Antibody substitutions against an M48 family metallopeptidase

The target was an M48 family metallopeptidase from Eggerthellaceae, possibly a single domain of the protein. Its site was a mostly helical surface, with a hydrophobic stretch near the start of the chain and charged residues around the edges.

Target sequence: MVEACVPPLVAAWEPIMGVRAGRLAYRNMTSRWGSCQPATGRICINVRLALYPPECLEYVVVHELCHLRERGHGQRFKDLMDTYMPDWRERRAKLR

Starting antibody Fv: VH: QVQLQQSGPELVRPGASVKMSCKASGYSFSEYNIHWVKQRPGQALEWIGMIIPVFDTVTLNQKFRGKATLNVDKSSNTAYMQLSSLTSEDSAVYYCARNTVDGDYWGQGTTLTVSS VL: DIQMTQSPASLSASVGETVTITCRASENILDILTWYQQKQGKSPQLLVYNANNLAEGVPSRFSGSGSGTQFSLKINSLQPEDFGGYFCQHPGPSSYTFGGGTKLEVK

The two are predicted to dock like this:
């Protein structure tokens, strides 16, 4: 499910965000929903996202892609997220 | 080699419907969005909407709700757009496109003429 | 919805001249602005993404600049192949918005 859904989401968002992801990985993660290695573009997505509404998976994909533009979670990251996905905070809240 | 081959020109009467196609080759069809764009002669491009083939998920520009219907046939790697209740305002060239960050792939366009 | 206002609508110039085309967004879009070239009878081709990044294969005489609501595309030392249409676009997540376009004609 997650493995089939993430490549199309990445392909859809790359031109919007002006970024190119590297390798995609999928893991059962205990402490985070995803990760990004900015130097390589490697993005890992938590397979547990299959248990949540589809908009949550999309949010995590966009969040990790955003790290290809901005590494931290400061105001610049939030400004980018607000522009890319205005309702990102609502989607994040569903992941609790 | 990525290609988007669109169906041929259409001449239709007002009030009718038309269905045009966009056949994709050279890439994994289900992994990329297909966009549809309208361009009247001498006018700006208008985004109609997009479809994500793996999910059959459609996002439409509100202006085209009730006018355009987007579908895919994954077995033939073909996207379809149907336009209904045609008027002279619908006469235009219609493009399908697949966008990437470092390049775009556009069909050649389908010319629709709505004439009494 | 975000609106893109592009100017000028048409522009005449000679080979070797430098031209600038502008695009204004109705609200702050950071640097999320794309420029396309469209030659007569052909589909659009990508020139610039995220305001100032040249797409692969685009000559360095093209440059983009701006952020927020005000953006520019500059073409230095025009070549014969540069005449045609240009438009800006904001690639939003739920709505793609195009500028009105600029027709660049040979003087």

Every structure and outcome here was computed by a model, and none was measured. Antibody residues carry H: or L: for the heavy or light chain, numbered sequentially along each, and unprefixed residues belong to the target. Each step was compared with the baseline, the best design up to that point.

The first step put leucine in place of H:Val101 and asparagine in place of L:Asp31, and it outperformed the starting design in silico by a wide margin. In CDR-H3, leucine kept valine's contacts with Glu14, Gly18 and Arg20 but exchanged Val19 for Pro15, perhaps through its longer reach. In CDR-L1, a salt bridge to Arg69 became a hydrogen bond. Neither substitution could be credited alone, and both entered the baseline.

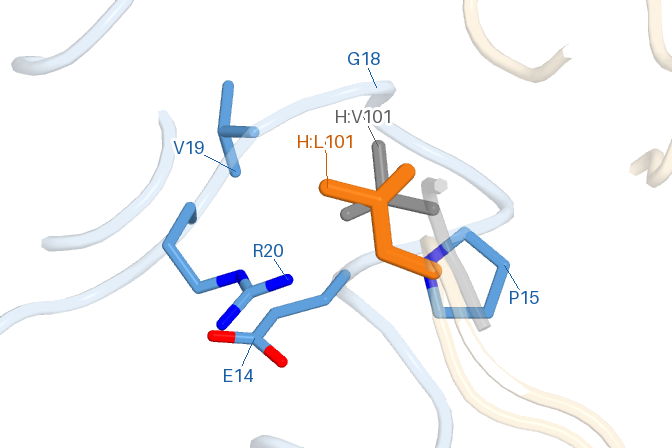
Leucine in place of H:Val101 near Pro15, Gly18 and Arg20, with the old side chain gray, the new one orange and target residues blue. Here and below, any dashes link polar atoms that lie close in one sampled model; the description keeps to bonds found in a majority of the models.

Arginine in place of H:Asn33, with leucine in place of L:Asn50, underperformed badly, and the model could not place the antibody reliably. The asparagines had hydrogen-bonded to the target backbone, H:Asn33 at Pro8 and L:Asn50 at Gly18. Leucine's side chain cannot make such a bond, and arginine may have been too long for the space.

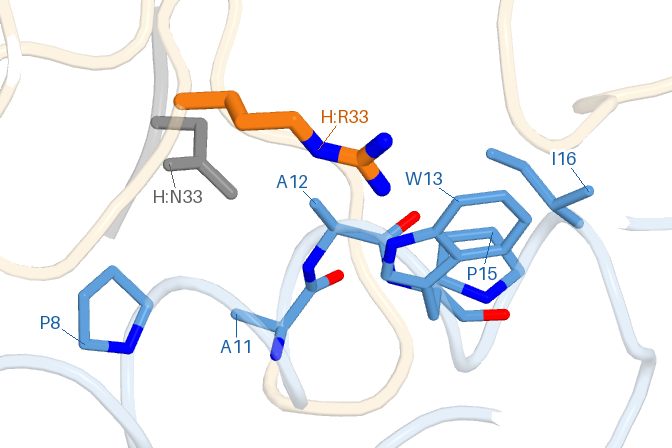
Arginine in place of H:Asn33, laid onto the earlier pose, near Pro8 and Ala12.

Next came isoleucine in place of both H:Leu101 and L:Leu30, which underperformed the baseline. H:Ile101 gained Val19 but lost Arg20, while L:Ile30 only grazed the target, as leucine had. Branching next to the backbone, which isoleucine shares with valine, may have suited the CDR-H3 position less well.

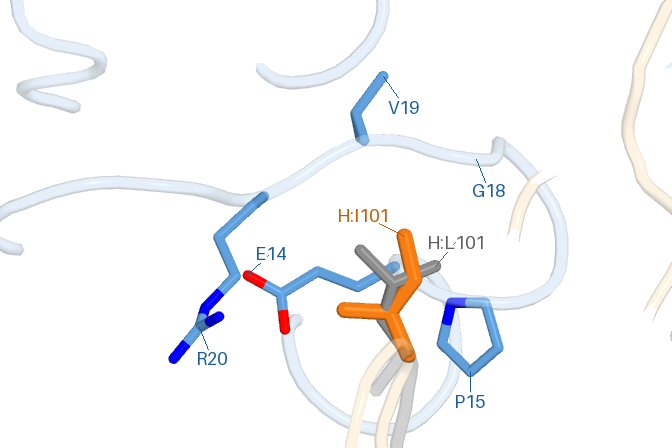
Isoleucine in place of H:Leu101, beside Glu14, Pro15, Gly18 and Val19.

With tyrosine in place of H:Asn33 and leucine in place of H:Ile52, the design underperformed heavily. Tyrosine still lay against Ala12 but lost the hydrogen bond to the Pro8 backbone, and H:Leu52 merely brushed Ala12. This second setback with a large residue at H:33 suggested that the helix favored a compact polar partner there.

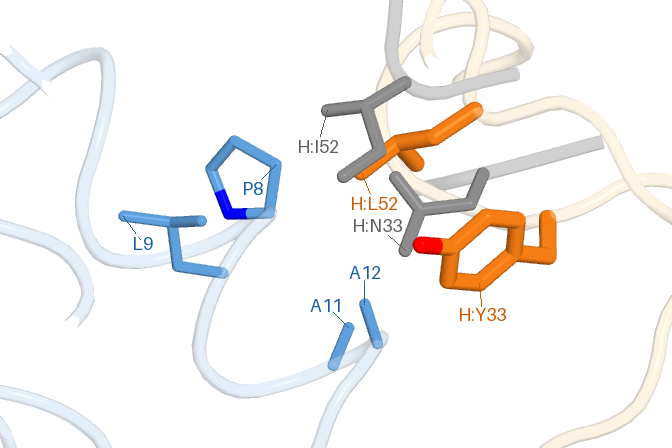
Tyrosine in place of H:Asn33 and leucine in place of H:Ile52, near Pro8 and Ala12.

Leucine in place of H:Ile52, now paired with isoleucine in place of L:Pro93, underperformed. The CDR-L3 proline had nestled against Trp13, Ile16 and Tyr84, whereas isoleucine kept only Tyr84, and nearby L:Tyr96 lost Ile16. The compact ring probably fitted this hydrophobic patch better than a branched chain.

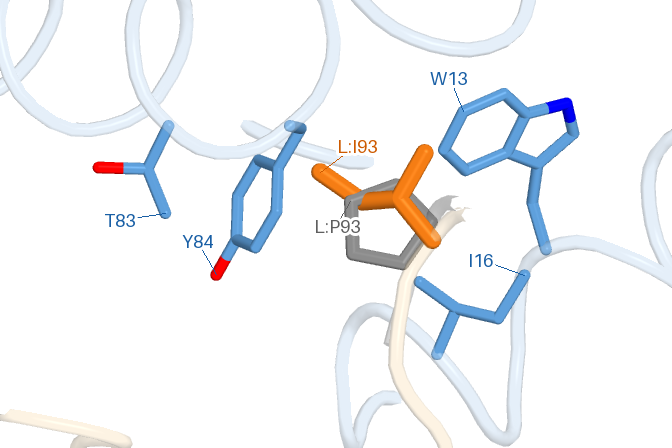
Isoleucine in place of L:Pro93, with Trp13, Ile16 and Tyr84.

Methionine in place of H:Glu31, again with leucine in place of H:Ile52, outperformed the baseline. Glutamate had rested on Pro7, and methionine covered both Pro7 and Pro8, whose nonpolar rings plausibly preferred an uncharged neighbor. H:Tyr32 also settled onto Ala11. H:Leu52 stayed marginal, hinting that its partners had caused the two preceding setbacks. Both substitutions were carried forward.

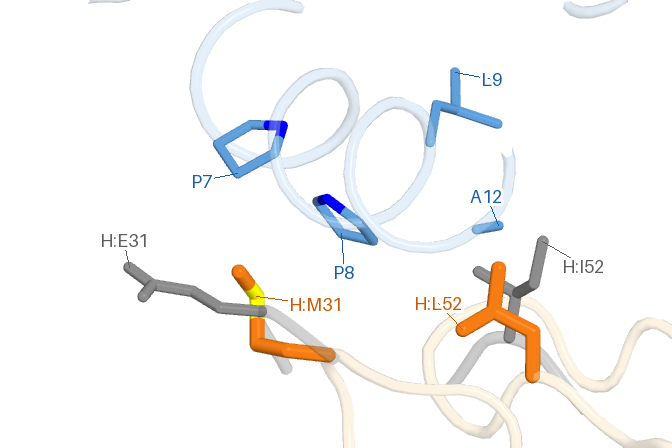
Methionine in place of H:Glu31 and leucine in place of H:Ile52, near Pro7, Pro8 and Ala12.

The following step, valine in place of L:Leu30 and glutamate in place of L:Ile32, underperformed severely and gave no dependable complex. L:Leu30 had leaned on Arg69, and L:Ile32 on Ile16, Met17 and Arg69. Even with an arginine close by, pressing a carboxylate against those hydrophobic side chains was probably costly.

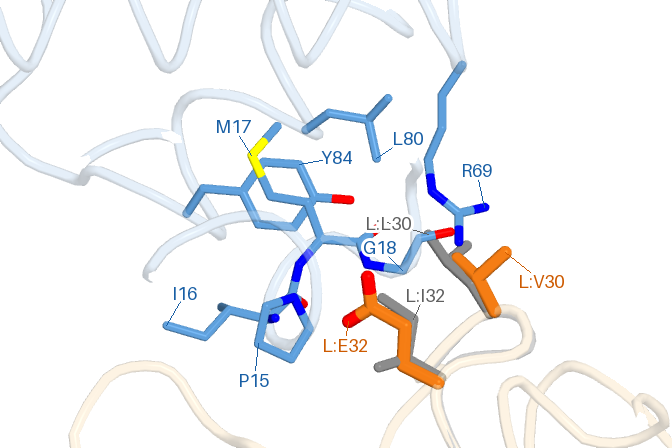
Glutamate in place of L:Ile32 and valine in place of L:Leu30, laid onto the earlier pose, near Ile16, Met17 and Arg69.

Serine in place of H:Phe55, together with phenylalanine in place of L:Pro91, underperformed by a large margin, leaving the binding mode unresolved. H:Phe55 had covered Cys5 and Leu9, a nonpolar surface that a small hydroxyl side chain could hardly bury. L:Pro91 had touched Pro15, and this step alone could not separate the two changes.

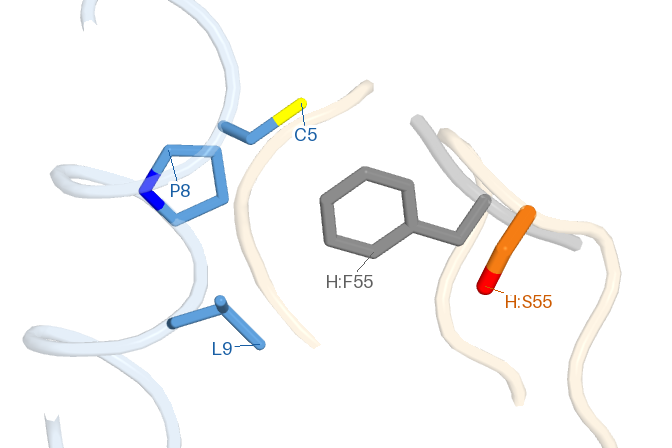
Serine in place of H:Phe55, laid onto the earlier pose, near Cys5 and Leu9.

A design with arginine in place of H:Thr57 and methionine in place of H:Asn99 outperformed the baseline in silico. Threonine had made no lasting contact, but the long, positive arginine reached from CDR-H2 to form a salt bridge with Glu58. Methionine only skimmed Pro15, as asparagine had. The bridge was the likelier source of the gain, and both substitutions joined the baseline.

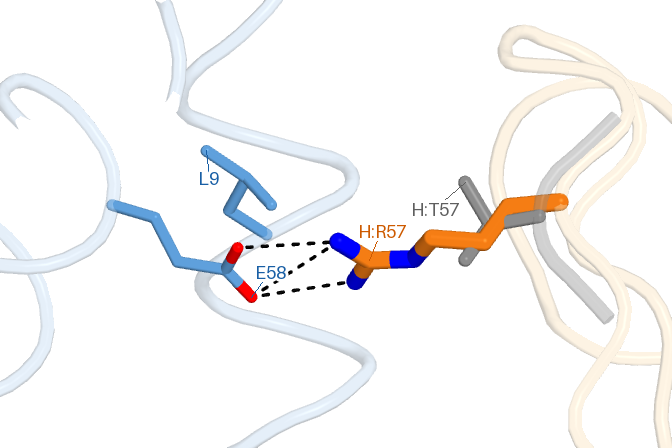
Arginine in place of H:Thr57, with Leu9 and Glu58.

Glycine in place of L:Asn31, with phenylalanine in place of L:Pro91, performed about level with the baseline and was not kept. The asparagine's hydrogen bond to Arg69 vanished, but the L:Leu30 backbone made one instead, and that leucine picked up Leu80 and Tyr84. Phenylalanine retained Pro15. Its acceptance here pointed to the loss of H:Phe55 as the earlier problem.

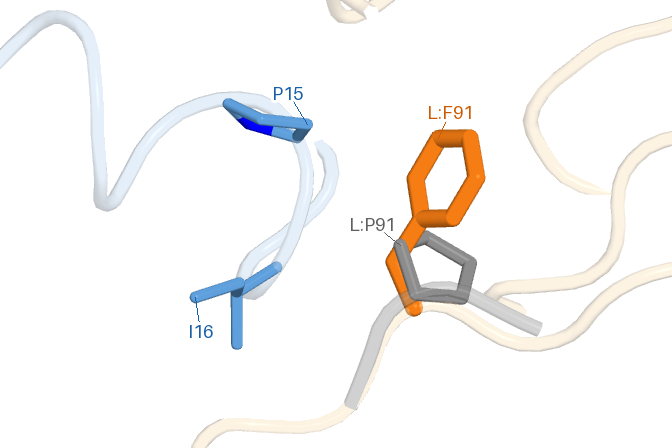
Phenylalanine in place of L:Pro91, beside Pro15 and Ile16.

Aspartate in place of H:Leu52 and threonine in place of L:Ile32 together underperformed sharply, with no trustworthy placement on the target. Threonine offered Ile16 and Met17 less hydrophobic surface than isoleucine had, echoing the glutamate result. Aspartate could also have hurt, by bringing charge close to Pro8 and Ala12.

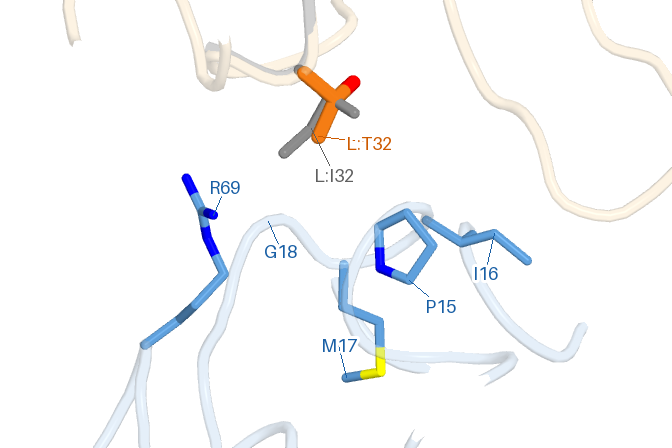
Threonine in place of L:Ile32, laid onto the earlier pose, near Ile16 and Met17.

Then proline in place of H:Arg57 and isoleucine in place of L:Gly92 greatly underperformed the baseline. Proline gave up the Glu58 salt bridge. Isoleucine found Thr83 and Tyr84, where glycine had only brushed Ile16, but L:Asn50 lost its packing on Gly18 and L:Pro91 left Pro15. The added bulk may have nudged the light chain away from the central helix.

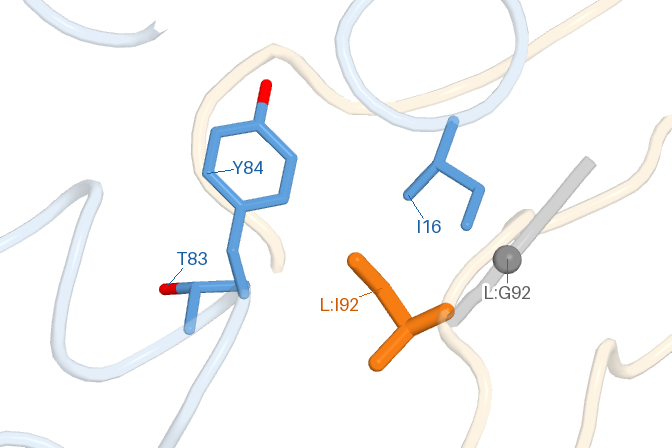
Isoleucine in place of L:Gly92, with Ile16, Thr83 and Tyr84.

Glycine in place of H:Asp102, with asparagine in place of L:Pro93, roughly matched the baseline, which stayed. The salt bridge to Arg20 disappeared, though the H:Leu101 backbone now hydrogen-bonded to that residue. Asparagine lost Ile16, kept Trp13 and Tyr84, and bonded to the backbone of Thr83 and Tyr84. Those bonds, unavailable to an isoleucine side chain, may have compensated.

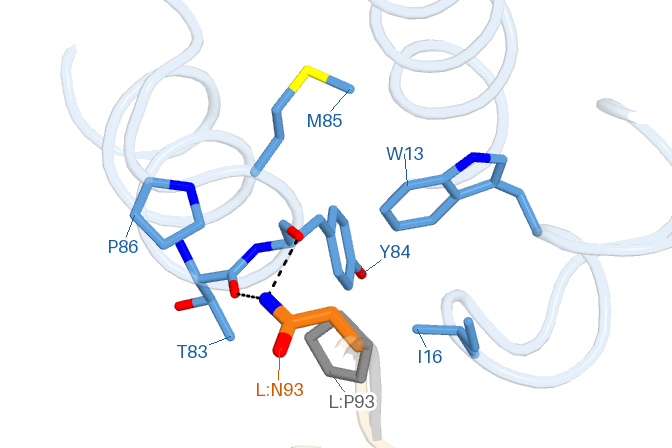
Asparagine in place of L:Pro93, near Trp13, Thr83 and Tyr84.

Returning isoleucine in place of H:Leu52, alongside histidine in place of L:Pro91, gave a design that underperformed. Isoleucine lost a faint contact with Pro8, while histidine kept Pro15 and added a hydrogen bond to its backbone. These small changes did not clearly explain the decline.

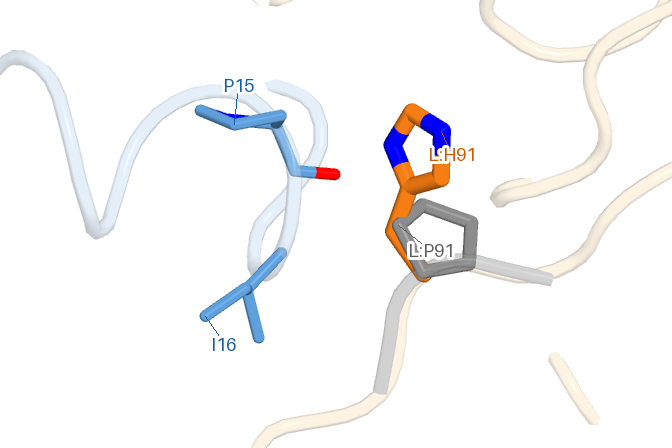
Histidine in place of L:Pro91, beside Pro15 and Ile16.

Phenylalanine in place of both H:Leu101 and L:Pro93 underperformed by a wide margin. H:Phe101 gained Glu14 and Val19 but left Pro15, much like the original valine. L:Phe93 kept Trp13 and reached Pro86 at the expense of Ile16 and Tyr84. The rings may have been too bulky to sit where the smaller residues had.

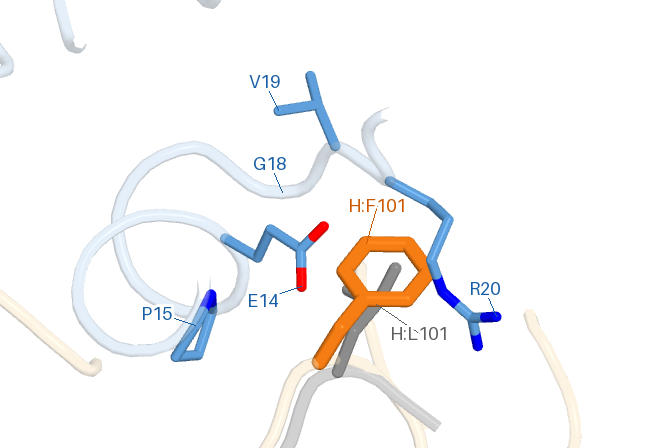
Phenylalanine in place of H:Leu101, with Glu14, Pro15, Val19 and Arg20.

Threonine in place of H:Asp102 and phenylalanine in place of L:Tyr96 made little difference in silico and were set aside. Phenylalanine met Ile16 as tyrosine had, suggesting that the hydroxyl added little. Threonine abandoned Arg20, as did H:Leu101, so this salt bridge again looked dispensable, perhaps because water competes well for charges at an interface's edge.

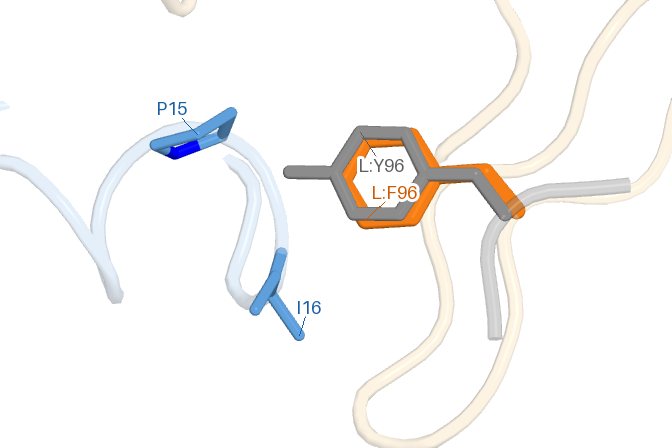
Phenylalanine in place of L:Tyr96, near Pro15 and Ile16.

With proline in place of H:Leu52 and phenylalanine in place of L:Leu30, the antibody underperformed drastically. It shifted on the target, and neither new residue held a contact. L:Leu30's packing on Arg69 was gone, H:Tyr32 left Ala11, and H:Val54 left Pro8. Proline may have distorted CDR-H2, although the larger ring in CDR-L1 could also have contributed.

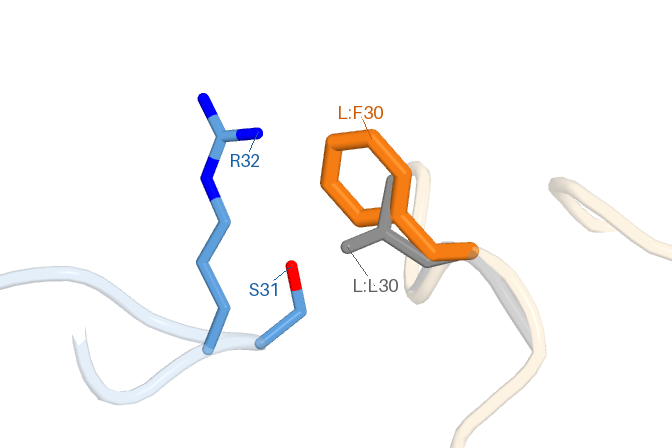
Phenylalanine in place of L:Leu30, with the old binder laid onto the new pose, near the target's Ser31 and Arg32.

Leucine in place of L:Asn31, with arginine in place of L:Pro91, performed on a par with the baseline and was not adopted. Leucine gave up the hydrogen bond to Arg69, and arginine lay against Pro15 as proline had. Both positions again appeared tolerant, which raised the possibility that H:Leu101 had supplied much of the first step's gain.

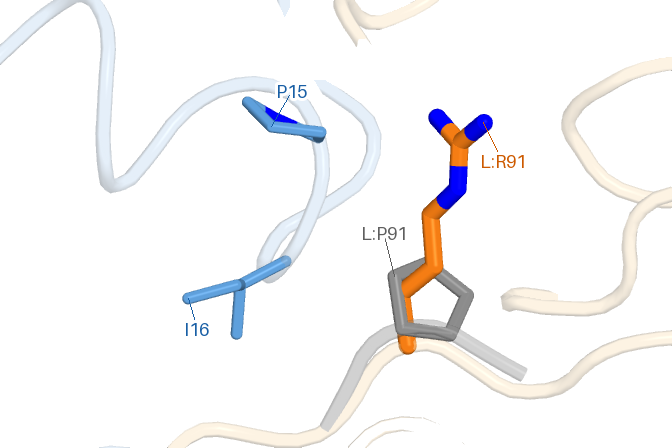
Arginine in place of L:Pro91, beside Pro15 and Ile16.

The best design overall was therefore the one from the ninth step, carrying H:Met31, H:Leu52, H:Arg57, H:Met99, H:Leu101 and L:Asn31. It far outperformed the starting antibody in silico, and its interface was predicted with confidence.

Final design: VH: QVQLQQSGPELVRPGASVKMSCKASGYSFSMYNIHWVKQRPGQALEWIGMILPVFDRVTLNQKFRGKATLNVDKSSNTAYMQLSSLTSEDSAVYYCARMTLDGDYWGQGTTLTVSS VL: DIQMTQSPASLSASVGETVTITCRASENILNILTWYQQKQGKSPQLLVYNANNLAEGVPSRFSGSGSGTQFSLKINSLQPEDFGGYFCQHPGPSSYTFGGGTKLEVK

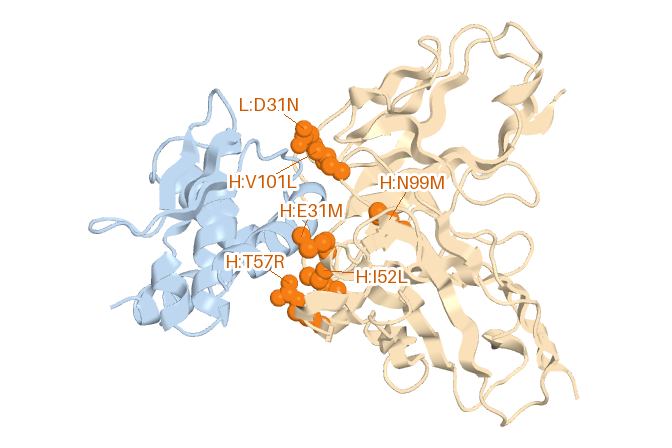
The whole final complex, with the target pale blue, the binder pale orange and side chains that differ from the start as orange spheres.

Because substitutions came in pairs, the lessons for single positions remained inferences. The predictions favored hydrophobic cover along the target's first helical stretch: methionine at H:31 over Pro7 and Pro8, an aromatic ring at H:55 over Cys5 and Leu9, leucine at H:101 against Pro15 and Gly18, and isoleucine at L:32 against Ile16 and Met17. They also favored asparagines at H:33 and L:50, within reach of the target backbone, a compact proline or asparagine at L:93 beside Trp13 and Tyr84, and arginine at H:57 opposite Glu58.

The side-chain bonds from H:102 to Arg20 and from L:31 to Arg69 appeared optional, and L:91 accepted large residues in some pairings. What the predictions disfavored was polar or charged groups at L:32 and H:55, aspartate or proline at H:52, and extra bulk at H:33, H:101, L:92 or L:93.